Fitting a helical minibinder to an LprI domain

How can a small protein grip a surface where greasy side chains lie among charged and polar ones? Burying hydrocarbon usually pays, but a polar group stripped of water needs a new partner. That is the problem posed by a largely helical face of our target, the lysozyme inhibitor LprI N-terminal domain-containing protein from Paracoccaceae. Every structure and effect on binding described here comes from computation rather than experiment.

Target: MKNFLLSLGLAVLAMGAQAETKLSQAHVNSMACLENMGQNTSWGQCLGLIFEPCVSLEVASDAHLACLQSEREGWTATMRLLQEDVTEAITVKSAEDLAGILSGWINYVSQKCQAEGDPEGKPRLAAKQLGCQITELVGLSGEYAACLEGRSTADYCVLKE

Starting binder: SAAAAQQLNFNFQRGLRKIVRKYKRRAAAGNEDAERDFIRDLLELIDRFTEESIELQDREARDRDRDRDRD

Folding the sequences together gives this model.
């Protein structure tokens, strides 16, 4: 079980590189953090690693936005690779159900991240929306990993066999 | 915009119905490749939906920034 999960994590990183997206060291460290969650590691600690490359930059500066866009690209690539693995591992019926759930997930993320990006003051909406989107991509990636590890009770997670 | 999001969701749902119908027809005909082709088609549909959704959100964020700068 644990060796399978480590192999899966390595395969995800390798496929991400083949998909032309280079993963930051912070991204790699964040995946390792998420894979070991639950003992002395919390979601909040892993989330902090995700934004580590970007937190020292001036909020909403060009450098800050570029950093966040780069991390979103990396997490989109990771989510897609896990999504491929999940879709191949679950039954055809469950894959149909997952597609319906993904439609709802996209609507949820759009509304949530747009609402978070509506500040009272002067900060740029783009930075807040990017941070929100990255957080949700990481969350979906974690749900997919849990499914592949047999830890998920989600209705779509009906593994073949 | 709400209209743009609705159109994107409608296109995704239409695409999903098409690939499910194709799968069911081919599976009923005994096509050995029906499941493999369904998985490929589904992943391609999801990838496109994800890319279009991110692009839409990015465009709408830029529009909101321009609107707020006018205040």

The 71-residue binder meets the target with two helices, the second supplying most of the contact. Each candidate is built from and compared with the working design, the best so far. Mutated residues belong to the binder, and the partners they touch belong to the target.

Problem. Binder Glu51 forms a salt bridge with Arg80, Ile54 grazes Arg72 and Thr76, and Asp65 hydrogen-bonds to the Leu125 backbone. What do E51K, I54F and D65E do?

Solution. Together they are predicted to stabilize the complex, and this becomes the working design. Lys51 has no steady partner and Glu65 only brushes the target, but Phe54 reaches Ile106, Gln133 and Leu137. Burying that ring plausibly outweighs the lost polar contacts.

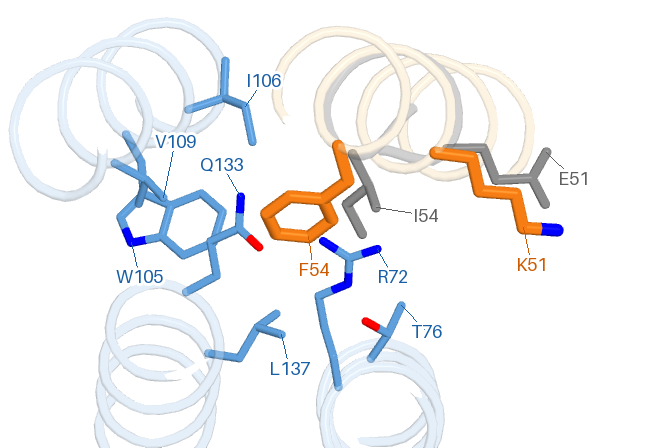
I54F and E51K, with old side chains gray, new ones orange, and target residues including Ile106, Gln133 and Leu137 blue. These views use one predicted model apiece and draw its polar contacts as dashes; some don't hold up in repeat predictions, and the text doesn't count them.

Problem. Binder Ile39 rests against Thr87 and Glu88, and Phe54 against Ile106, Gln133 and Leu137. How do I39R and F54W fare?

Solution. The pair is predicted to stabilize the complex and is carried forward. Arg39 hydrogen-bonds to the backbone of Thr87 and Ile90, despite the like charge of target Lys160 nearby. Trp54 spans Arg72, Trp105, Val109, Gln133 and Leu137 and hydrogen-bonds to Thr76. An indole, broad but with a polar NH, seems suited to this mixed pocket, though either mutation could supply the gain.

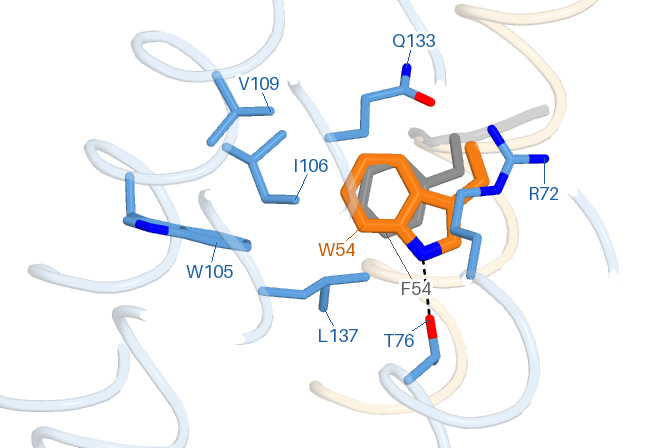
F54W among target Arg72, Thr76, Trp105, Val109, Gln133 and Leu137.

Problem. Binder Phe38 touches Val92, and Leu43 lies over Gln83, Glu84 and Thr87. Gln57 contacts Ser110 and hydrogen-bonds to Gln129 and Gln133. What follows from F38I, L43D and Q57H?

Solution. The prediction is a strongly destabilized complex, so the working design stands. Ile38 keeps Val92, but His57 loses the Gln129 hydrogen bond. Asp43 gains a salt bridge with Arg80 while sitting beside Glu84, where repulsion and the cost of shedding water may outweigh it.

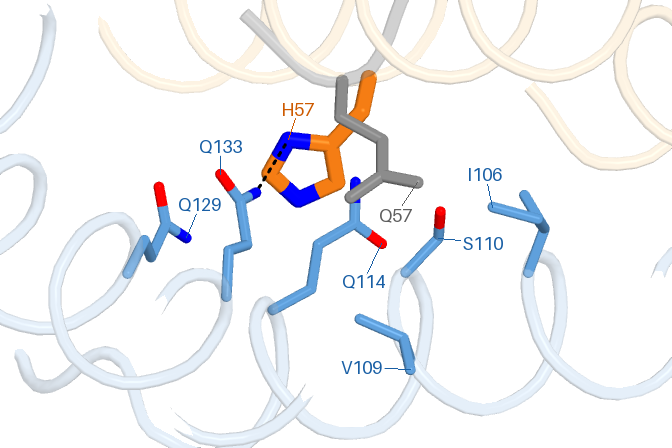
Q57H near target Ser110, Gln114, Gln129 and Gln133.

Problem. Binder Arg39 bonds to the Thr87 and Ile90 backbone, and Asp58 forms a salt bridge with Arg72. What happens when R39Q and D58S remove both charges?

Solution. This candidate is predicted to destabilize the complex greatly and is dropped. The model cannot place the binder reliably, so new contacts are unknown. Losing either polar anchor could be responsible.

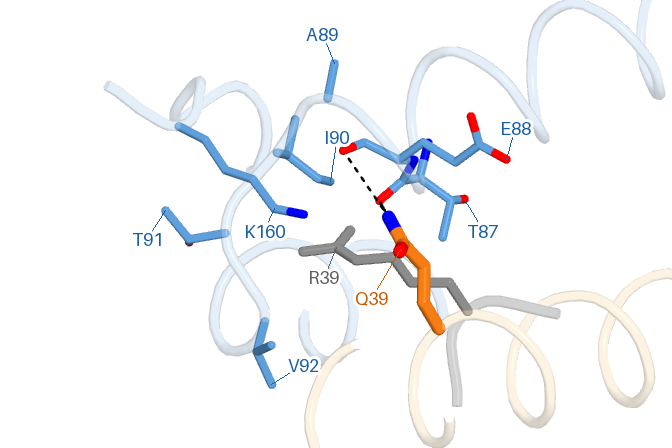
R39Q, with target Thr87, Ile90 and Lys160.

Problem. Binder Leu16, on the first helix, leans on Ala99, while Asp58 pairs with Arg72. Where do L16A and D58N lead?

Solution. Severe destabilization is predicted, again without a trustworthy binding position, and neither mutation is kept. Both candidates that neutralize Asp58 behave this way, suggesting that its salt bridge matters, although each carries another mutation.

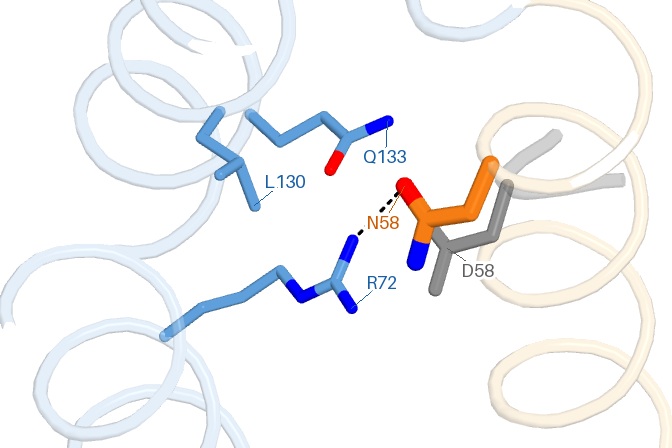
D58N, with target Arg72, Leu130 and Gln133.

Problem. Binder Thr50 skims Thr76 and Met79, and Trp54 fills the pocket between Arg72 and Leu137. What is the effect of T50I and W54I?

Solution. They are predicted to destabilize the complex and are discarded. Ile50 settles against Met79, but Ile54 merely grazes Arg72 and Thr76. The vacated pocket is the likely cost, consistent with the earlier gains when this side chain grew.

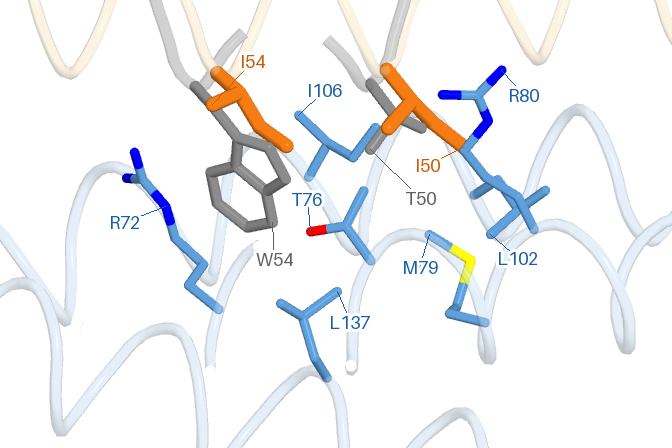
W54I and T50I, with target Arg72, Thr76, Met79 and Leu137.

Problem. Binder Phe49 covers Ser103 and Ile106, while Glu65 now touches Leu125 and hydrogen-bonds to the Ala126 backbone. How does the complex respond to F49Y and E65K?

Solution. It is predicted to be far less stable, and the working design stays. Tyr49 gains a hydrogen bond to Asn107 but leaves Ser103. Lys65 touches only Lys122. Unlike a carboxylate, lysine cannot accept a backbone hydrogen bond, which may explain part of the loss.

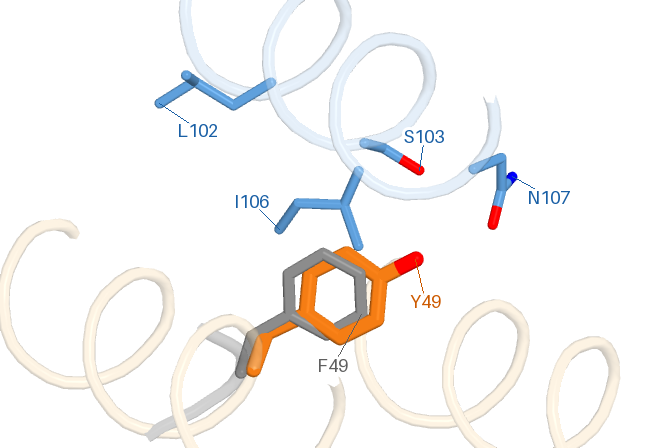
F49Y beside target Ser103, Ile106 and Asn107.

Problem. Binder Ile46 sits against Leu102, and Ser53 against Ile106. What comes of I46V and S53H?

Solution. The pair is predicted to destabilize the complex and is set aside. Both keep their partners, Val46 adds Gln83, and His53 hydrogen-bonds to Ser110. These contacts do not explain the result, though binder Phe49 and Trp54 lose touch with target Ser103 and Trp105, respectively.

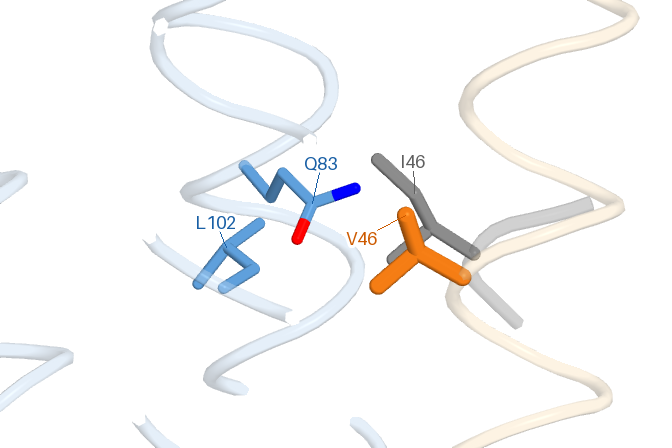
I46V beside target Gln83 and Leu102.

Problem. Binder Asp47 forms a salt bridge with Arg80, and Ala61 just reaches Gln129. What do D47A and A61V bring?

Solution. A stabilized complex is predicted, and both join the working design. Ala47 hardly meets Arg80, while Val61 nestles against Leu125, Ala126 and Gln129. Nearby, binder Glu65 gains a salt bridge with Arg124, and binder Arg68 bonds to the Pro123 backbone. Valine probably fills a gap and seats this end of the helix, more than repaying the lost bridge.

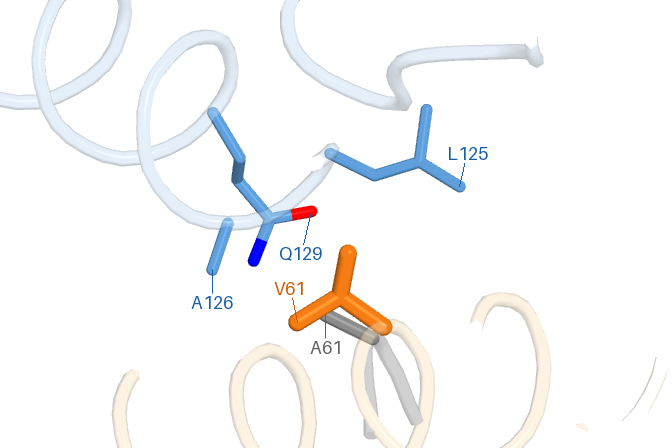
A61V, with target Leu125, Ala126 and Gln129.

Problem. Binder Arg39 holds the Thr87 and Ile90 backbone, whereas Arg64 has only glancing contact with Gln114, Ala115 and Leu125. What happens with R39T and R64I?

Solution. They are predicted to destabilize the complex markedly and are not retained. Ile64 meets Leu125, but Thr39, probably too short to reach those backbone groups, only rests on Thr87. Binder Glu65 also loses Arg124, and new salt bridges elsewhere apparently fail to compensate.

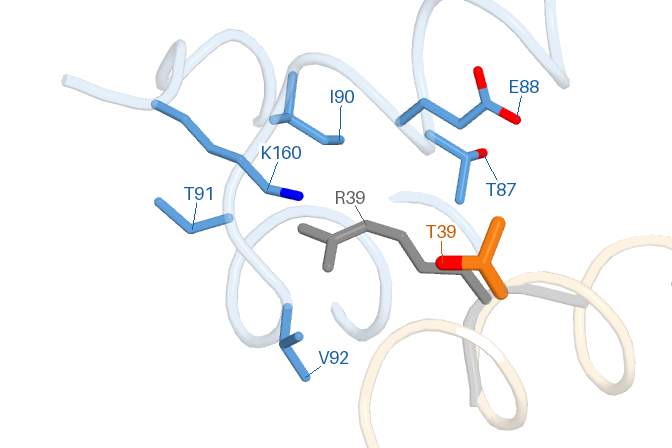
R39T near target Thr87, Ile90 and Lys160.

Problem. Binder Leu42 contacts Ala95, and Phe49 contacts Ser103 and Ile106. How do L42Q and F49T change things?

Solution. Destabilization is predicted, leaving the working design unchanged. Gln42 hydrogen-bonds to the Ala95 backbone and touches Ala99, while Thr49 keeps only Ile106. Polar replacements likely cover this hydrophobic stretch less well.

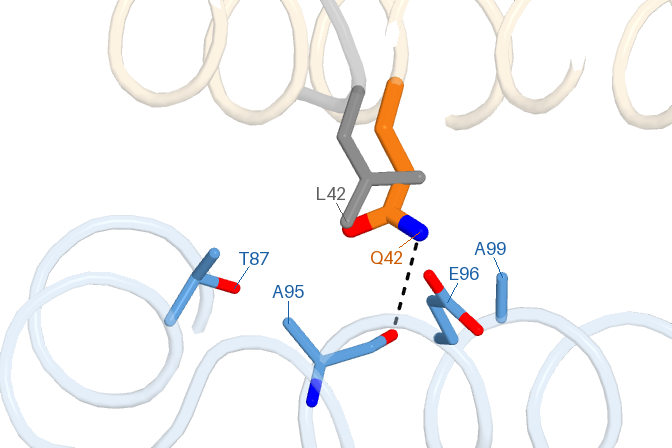
L42Q, with target Thr87, Ala95, Glu96 and Ala99.

Problem. Binder Arg39 bonds to the Thr87 and Ile90 backbone. Glu65 pairs with Arg124 and bonds to the Leu125 and Ala126 backbone. What do R39F and E65Q yield?

Solution. This candidate is predicted to destabilize the complex sharply and goes no further. Phe39 touches Thr87, Val92, Ala95 and Lys160 but offers no side-chain hydrogen bonds. Gln65 keeps the Leu125 bond while losing Arg124 and Ala126. Broader packing seems a poor exchange for these polar links.

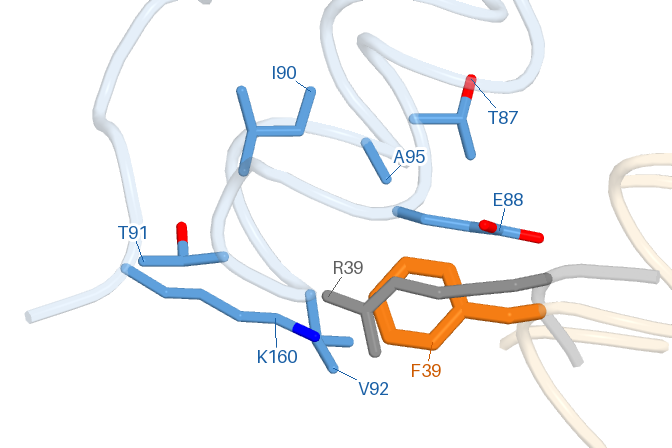
R39F among target Thr87, Val92, Ala95 and Lys160.

Problem. Binder Leu43 covers Gln83, Glu84 and Thr87, and Glu65 engages the loop around Arg124. What results from L43A and E65R?

Solution. Predicted stability falls steeply, so neither is adopted. Ala43 retains only Glu84. Arg65 abandons the loop for a salt bridge with target Asp62, and binder Val61 loses Leu125. Thinner packing and the reversed charge could both contribute.

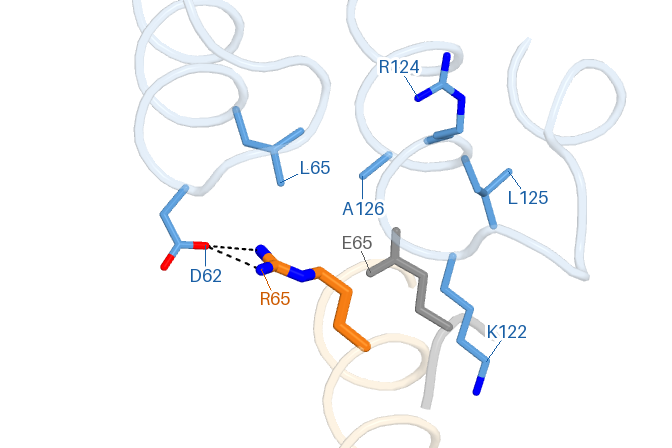
E65R, with target Asp62, Arg124, Leu125 and Ala126.

Problem. Binder Gln13 brushes Ser103, Phe38 touches Val92, and Glu65 pairs with Arg124. What about Q13M, F38M and E65R?

Solution. These are predicted to destabilize the complex heavily and are left behind. Met13 still only brushes Ser103, and Met38 keeps Val92 and adds Glu96. Arg65 merely skims target Leu65 and Ala126. With the methionines preserving their contacts, the charge reversal is the leading suspect.

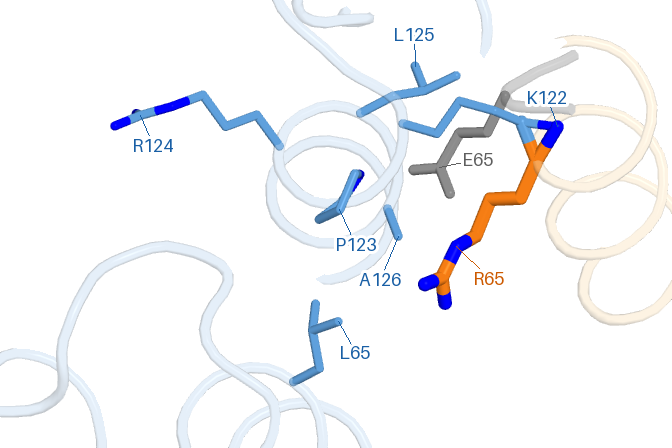
E65R near target Leu65, Arg124 and Ala126.

Problem. Binder Phe12 lies across Ala99 and Ser103, and Gln57 hydrogen-bonds to Gln129 and Gln133. How do F12H and Q57N fare?

Solution. The complex is predicted to be much less stable, and the working design holds. His12 hydrogen-bonds to Ser103 but gives up Ala99. Asn57 keeps only Ser110. Glutamine's reach and amide may both matter, since neither histidine nor asparagine reproduces its bonding.

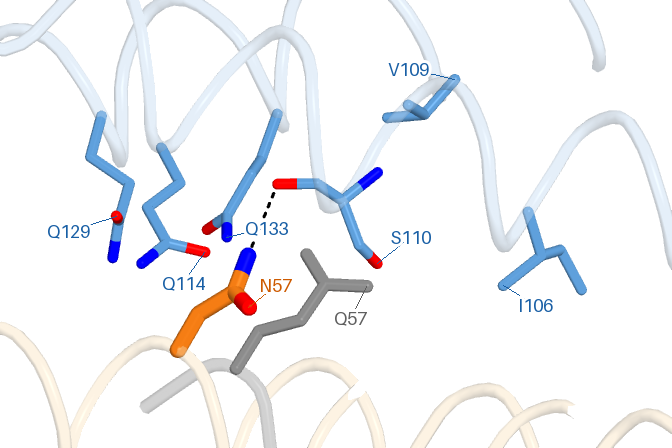
Q57N, with target Ser110, Gln129 and Gln133.

Problem. Binder Arg39 bonds to the Thr87 and Ile90 backbone, and Leu42 rests on Ala95. What do R39K and L42W do?

Solution. They are predicted to destabilize the complex and are not kept. Lys39 preserves arginine's hydrogen bonds, and Trp42 bonds to Thr87 while touching Leu98, Ala99 and Leu102. The contacts offer no clear explanation, though crowding by the large ring is possible.

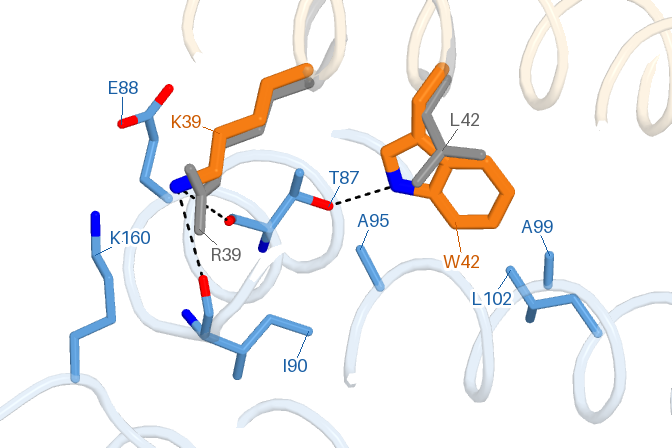
R39K and L42W, with target Thr87, Ile90, Ala99 and Leu102.

The best design overall carries I39R, D47A, E51K, I54W, A61V and D65E. It is predicted to form a far more stable complex than the starting binder, with a confidently modelled interface.

Final binder: SAAAAQQLNFNFQRGLRKIVRKYKRRAAAGNEDAERDFRRDLLELIARFTKESWELQDREVRDRERDRDRD

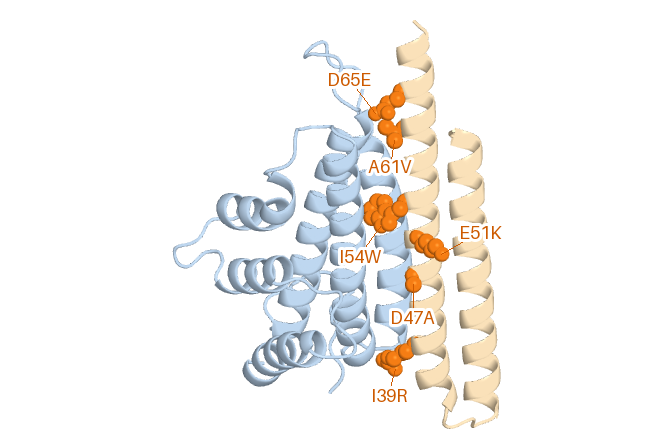
The whole final complex, with the target pale blue, the binder pale orange, and side chains that differ from the start as orange spheres.

What does this target want? Since mutations always came in groups, individual preferences remain inferences. The predictions favor a large aromatic at binder position 54, best of all tryptophan, and a compact hydrophobe at 61 against target Leu125. They favor keeping hydrophobic side chains at binder positions 12, 16, 38, 42, 43, 46 and 49, along the target surface from Gln83 to Ile106.

Around that packing, they favor a long hydrogen-bond donor, arginine, at binder position 39, glutamine at 57, aspartate at 58 facing target Arg72, and glutamate at 65 facing target Arg124. Salt bridges to target Arg80 appear dispensable. The predictions argue against a neutral residue at binder position 58, a neutral or positive one at 65, an acid at 43, and shrinking the pocket-filling ring at 54.